Tuning a minibinder against isopentenyl-diphosphate Delta-isomerase

The target is isopentenyl-diphosphate Delta-isomerase from Ruegeria pomeroyi: MGILIPAWVDDRLVPVDKLEAHEKGLKHKAVSVFAVRDMDILIQRRALGKYHTPGLWANTCCTHPDWDESASTCAVRRLREELGITGLYPEYRHRLEYHADVGNGMVENEVVDVFLAHVRGPLQVVPNPDEVMEIRWIGYHDLLAEVQRYPERFTPWLKIYLHHHADTIFGPDLIISAKA

The starting design is a 93-residue minibinder: RKEFYLSLIKESPLFKEFIRKYVIRQGESENPTEEELGKALFDMLKVMLNEKELSDMLDYYIPRYGEEFEKNKETLKKIFIKQYKKVKEFIKQ

The site runs from a target loop bearing Asp68 and Ser70, along a helix carrying Ser72, Thr73 and Arg80, to a loop and strand spanning Tyr89 to Tyr92. The binder meets it with its second, third and fourth helices and their connecting loops. All structures and effects here come from comparing computed predictions, and none is measured. Each design mutates the best binder so far, called the reference.

Consider Tyr22Phe, Asp56Leu and Tyr61Arg, which are predicted to weaken binding greatly. Without its hydroxyl, binder residue 22 loses a hydrogen bond to target Ser72 and lies against target Tyr89. In the fourth helix, Arg61 bonds to the backbone of that tyrosine but gives up packing against it, while Leu56 makes no lasting contact. The whole binder shifts, so the cost is hard to assign.

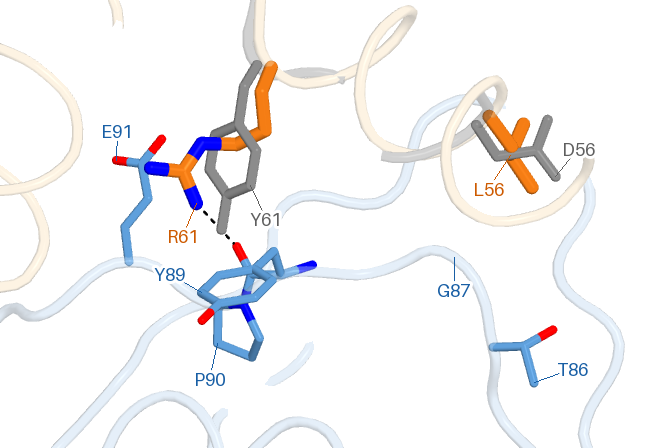
Tyr61Arg and Asp56Leu near target Tyr89, Pro90 and Glu91, with the old binder overlaid on the new pose, old side chains gray, new ones orange and target residues blue. The close-ups each come from a single predicted structure, whose polar contacts are dashed; the text goes by what most predictions agree on, which may be fewer bonds.

Checked in silico, Leu37Ile, Asp43Glu and Tyr60Ser look like a large downgrade. No reliable complex emerges, so only the old contacts offer clues. Binder Asp43 rests on target Thr73, and binder Tyr60 on target Tyr89 and Glu91. Serine is probably too small to replace that ring, though the mutations cannot be separated.

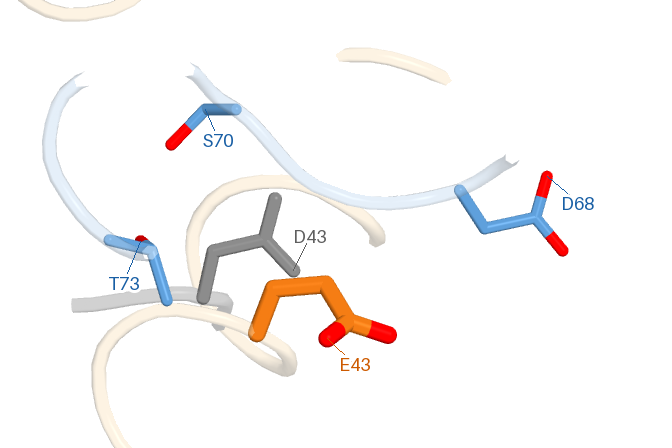
Asp43Glu beside target Asp68, Ser70 and Thr73.

The prediction for Gln26Arg, Tyr60Thr and Arg64Glu is a large loss in affinity. The binder's placement becomes uncertain. In the reference, its Gln26 hydrogen-bonds to the target backbone at Pro90 and Tyr92, a fit arginine may not reproduce. Any relief from removing a positive charge near target Arg120 fails to rescue the design.

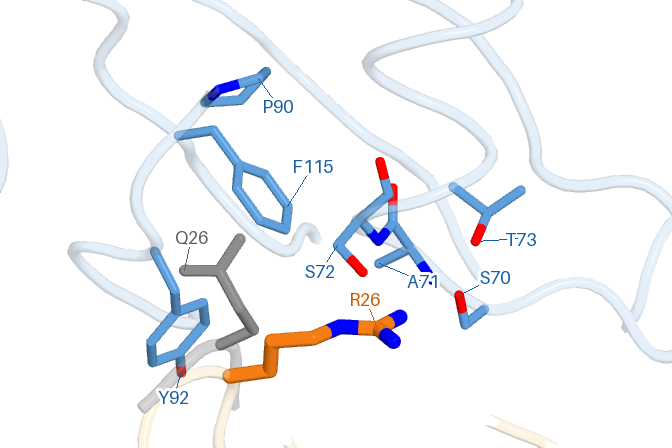
Gln26Arg overlaid on the reference pose, near target Ser72, Pro90 and Tyr92.

Consider Lys21Thr, Ala40Ser and Tyr61Trp, which are predicted to improve binding. Binder positions 21 and 40 make no stable contact before or after. Trp61 gives up the tyrosine's hydrogen bond to the backbone of target Pro90 but spreads across target Tyr89, Pro90 and Glu91. The broader ring plausibly suits this patch, although it is not tested alone. All three mutations enter the reference.

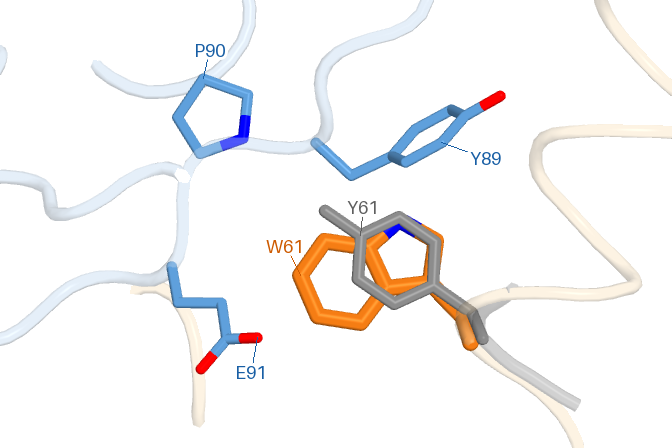
Tyr61Trp beside target Tyr89, Pro90 and Glu91.

Modelled together, Glu28Thr, Lys39Asn and Glu53Leu look like a steep downgrade. They remove the charges behind two salt bridges, binder Lys39 to target Asp68 and binder Glu53 to target Arg80, along with a loop carboxylate that bonds to target Ser72. These losses may explain why no convincing pose is found.

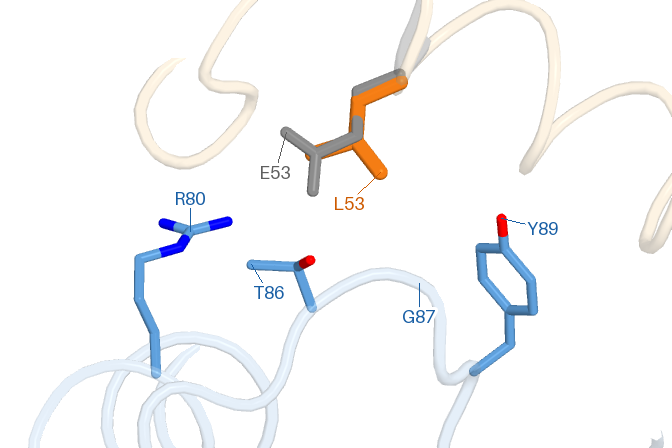
Glu53Leu overlaid on the reference pose, near target Arg80, Thr86 and Tyr89.

For Arg25Lys, Leu49Glu and Trp61Lys, the expected result is much lower affinity. The new contacts cannot be trusted. In the reference, Arg25 only grazes target Tyr92 and Leu49 leans on target Arg80. A flexible, charged lysine seems a poor substitute for the broad ring of binder Trp61.

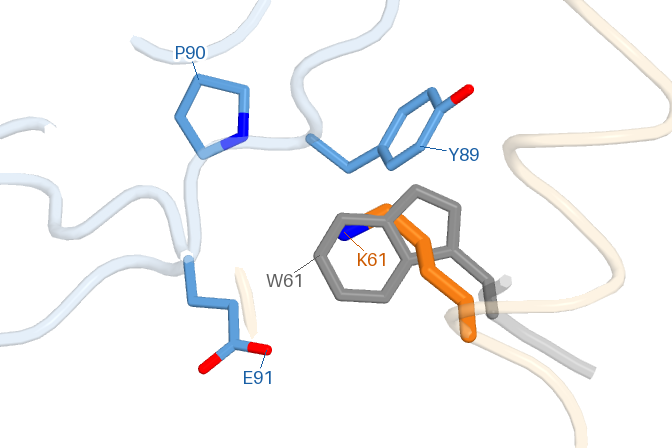
Trp61Lys beside target Tyr89, Pro90 and Glu91.

Take Gln26Leu, Leu49Thr and Tyr60Trp, which sharply worsen predicted binding. Leucine's side chain cannot make the glutamine's hydrogen bonds to the target backbone, threonine offers less surface to target Arg80, and tryptophan lacks the hydroxyl suited to target Glu91. With no dependable pose, each remains a possible cause.

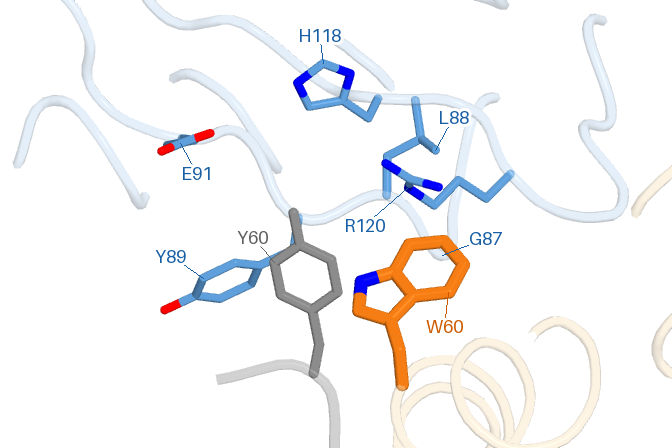
Tyr60Trp near target Tyr89, Glu91, His118 and Arg120.

Checked computationally, Lys39Gly, Leu49Phe and Asp56Glu look like a major step down. The binder finds no clear seat. Glycine removes the salt bridge to target Asp68 and may loosen the binder's third helix. The effects of phenylalanine near target Arg80, and of a longer acid near target Tyr89, stay unresolved.

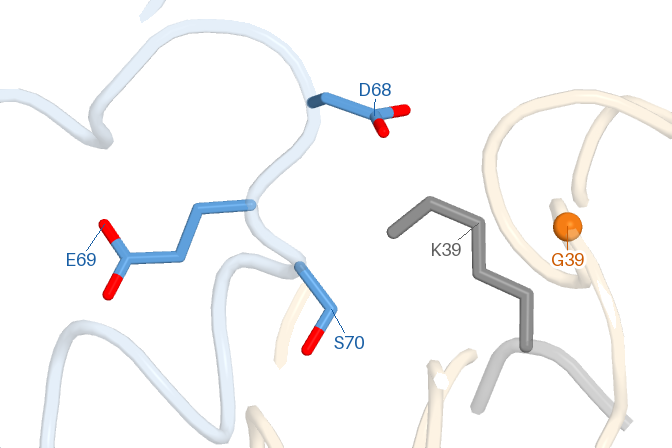
Lys39Gly overlaid on the reference pose, near target Asp68, Glu69 and Ser70.

The computed reading of Gln26Tyr, Glu28His and Met57Tyr is a heavy loss in affinity. Rings replace the binder side chains that meet the target's Pro90 and Tyr92 backbone, Ser72 and Tyr89, respectively. Crowding or lost hydrogen bonds could be responsible, but the complex is too uncertain to tell.

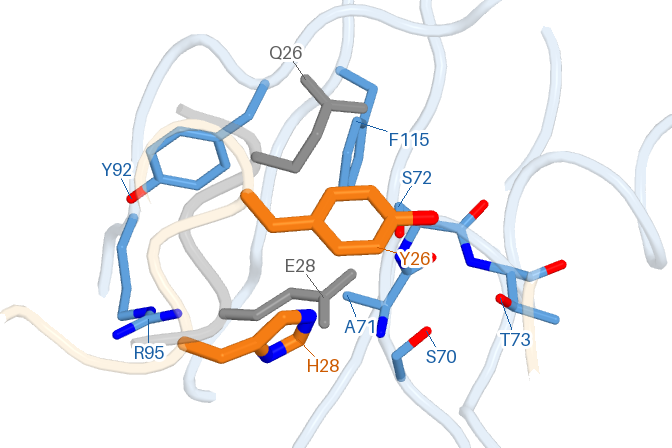
Gln26Tyr and Glu28His overlaid on the reference pose, near target Ser70, Ser72 and Tyr92.

Consider Gly27Ala, Lys39Gly and Glu53Ala, which are expected to weaken binding severely. Again the partners of target Asp68 and Arg80 are removed, and again no reliable pose results. Alanine may also restrict the binder loop where the backbone of Gly27 bonds to target Arg95.

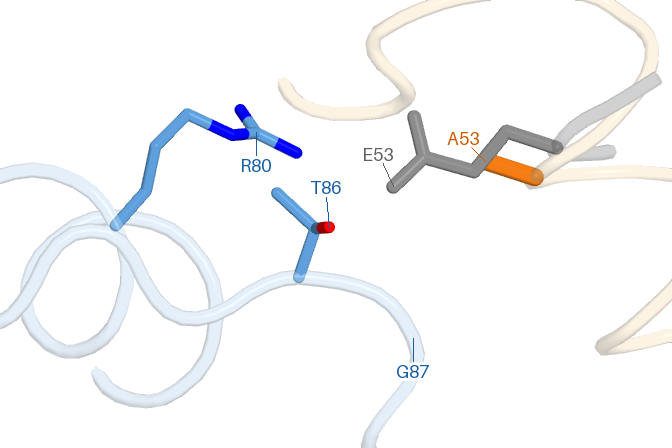
Glu53Ala overlaid on the reference pose, near target Arg80, Thr86 and Gly87.

In silico, Glu28Leu, Val47Trp and Leu49Tyr look like a large downgrade. Binder Leu28 still touches target Ser70 but loses the hydrogen bond to target Ser72. Binder Tyr49 stays against target Arg80, while Trp47 loses the backbone bond to that arginine and lies on target Glu69, Thr73 and Arg77. Binder Lys39 also loses its salt bridge. The added bulk, and new hydrogen bonds elsewhere, apparently do not compensate.

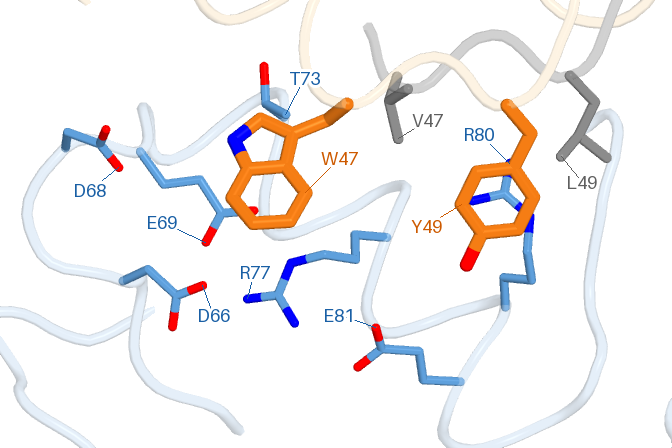
Val47Trp and Leu49Tyr near target Glu69, Thr73, Arg77 and Arg80.

The prediction for Glu28Asp, Asp43Glu and Leu49Glu is a gain in affinity. The binder's shorter Asp28 bonds to both the side chain and backbone of target Ser72. Its longer Glu43 reaches hydrogen bonds with target Ser70 and Thr73. Both acids sit near the start of a target helix, where free backbone amides generally welcome negative charge. Binder Glu49 adds a salt bridge to target Arg80, suggesting that its earlier poor showing owed more to the accompanying mutations. Although binder Tyr22 loses a hydrogen bond and Val47 some packing, this design becomes the reference, with credit going to the set.

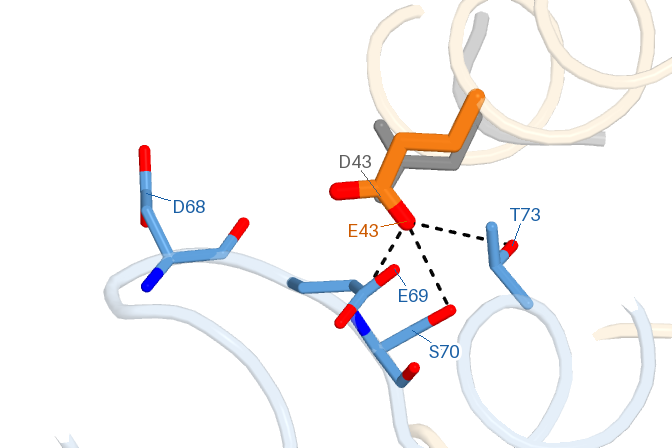
Asp43Glu beside target Asp68, Glu69, Ser70 and Thr73.

Take Met57Phe, Lys85Arg and Ile91Leu, which leave predicted binding about the same. Phenylalanine rests on target Tyr89 as methionine does, so either nonpolar side chain seems acceptable. The other two mutations lie in the binder's fifth helix and make no lasting contact. The reference is unchanged.

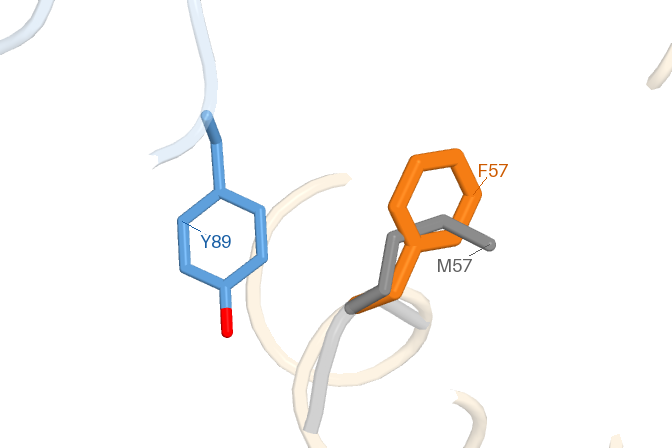
Met57Phe beside target Tyr89.

Modelled together, Glu34Asp, Leu37Ile and Tyr60Ser look far weaker. No trustworthy complex is obtained. The first two are conservative mutations at binder positions without stable target contacts, so suspicion falls on removing the tyrosine that covers target Tyr89 and bonds to target Glu91.

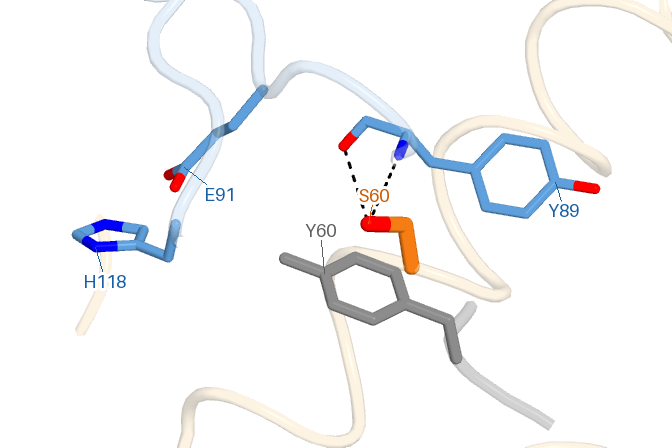
Tyr60Ser near target Tyr89, Glu91 and His118.

For Met44Thr, Tyr60Phe and Arg64Tyr, the expectation is a large drop in affinity. Binder Phe60 keeps contact with target Tyr89 but loses both packing and a hydrogen bond with target Glu91. Binder Tyr64 trades a salt bridge to that glutamate for a hydrogen bond and packing, while residue 44 still only brushes target Thr73. Poorer pairing with the glutamate is a plausible cause, though binder Val47 also loses its backbone bond to target Arg80.

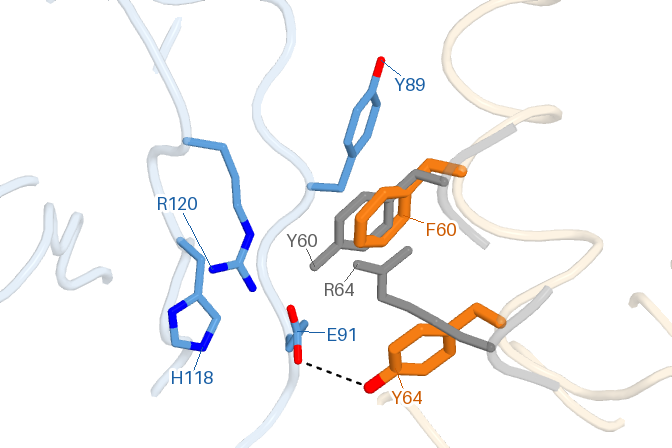
Tyr60Phe and Arg64Tyr near target Tyr89, Glu91 and Arg120.

Consider Leu41Val, Met57Phe and Tyr60Ser, which greatly reduce computed binding. Binder Ser60 has no stable contact with the target, Val41 stays out of the interface, and Phe57 remains on target Tyr89. Because Met57Phe appeared tolerated earlier, the missing tyrosine is the likeliest cause. New contacts from binder Met48 and Glu53 to target Tyr89 do not make up the difference.

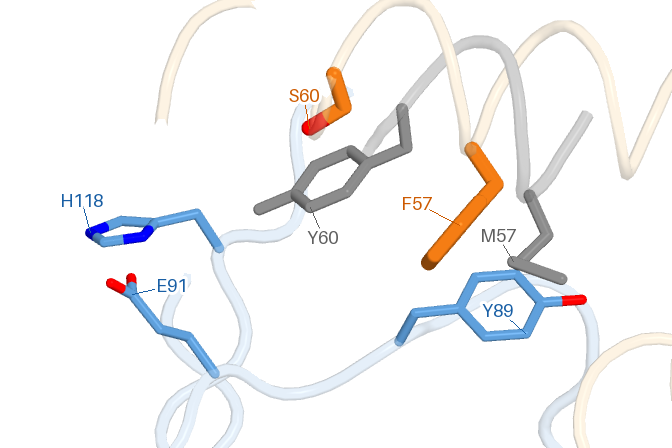
Tyr60Ser and Met57Phe near target Tyr89, Glu91 and His118.

Checked in silico, Asp28Thr, Lys39Gln and Asp56Ala look like a severe downgrade. The pose becomes uncertain. Binder Asp56 scarcely meets the target in the reference, so the more probable causes are losing the carboxylate at target Ser72 and the positive charge at target Asp68.

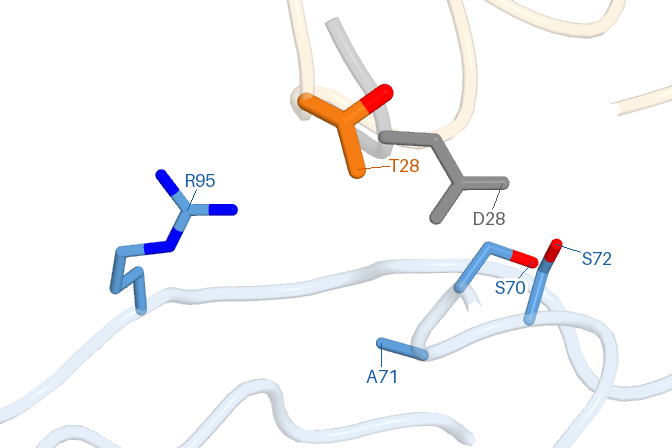
Asp28Thr overlaid on the reference pose, near target Ser70, Ser72 and Arg95.

The best design overall carries Lys21Thr, Glu28Asp, Ala40Ser, Asp43Glu, Leu49Glu and Tyr61Trp. Its interface is modelled with confidence, and it is predicted to bind far better than the starting design.

Its sequence is: RKEFYLSLIKESPLFKEFIRTYVIRQGDSENPTEEELGKSLFEMLKVMENEKELSDMLDYWIPRYGEEFEKNKETLKKIFIKQYKKVKEFIKQ

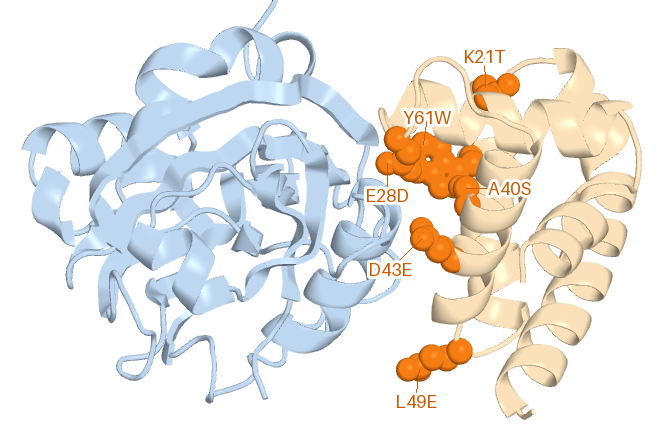
The final complex, with the target pale blue, the binder pale orange and side chains that differ from the start as orange spheres.

Because mutations come in threes, lessons about single positions are inferences. Over target Tyr89, Pro90 and Glu91, the predictions favor an aromatic face on the binder's fourth helix: tyrosine at 60 and tryptophan at 61, with methionine or phenylalanine at 57 and Arg64 pairing with the glutamate. Around target Ser70, Ser72 and Thr73, they favor binder acids of suitable reach, aspartate at 28 and glutamate at 43. The preferred binder also sets Lys39 against target Asp68, places Glu49 and Glu53 against target Arg80, and keeps Gln26, Gly27 and Val47 for hydrogen bonds involving backbone atoms.

The predictions argue against replacing binder Tyr60 or Gln26, putting a positive charge at 61, neutralizing 28, 39 or 53, and adding bulk at 47 and 49 at the expense of polar contacts.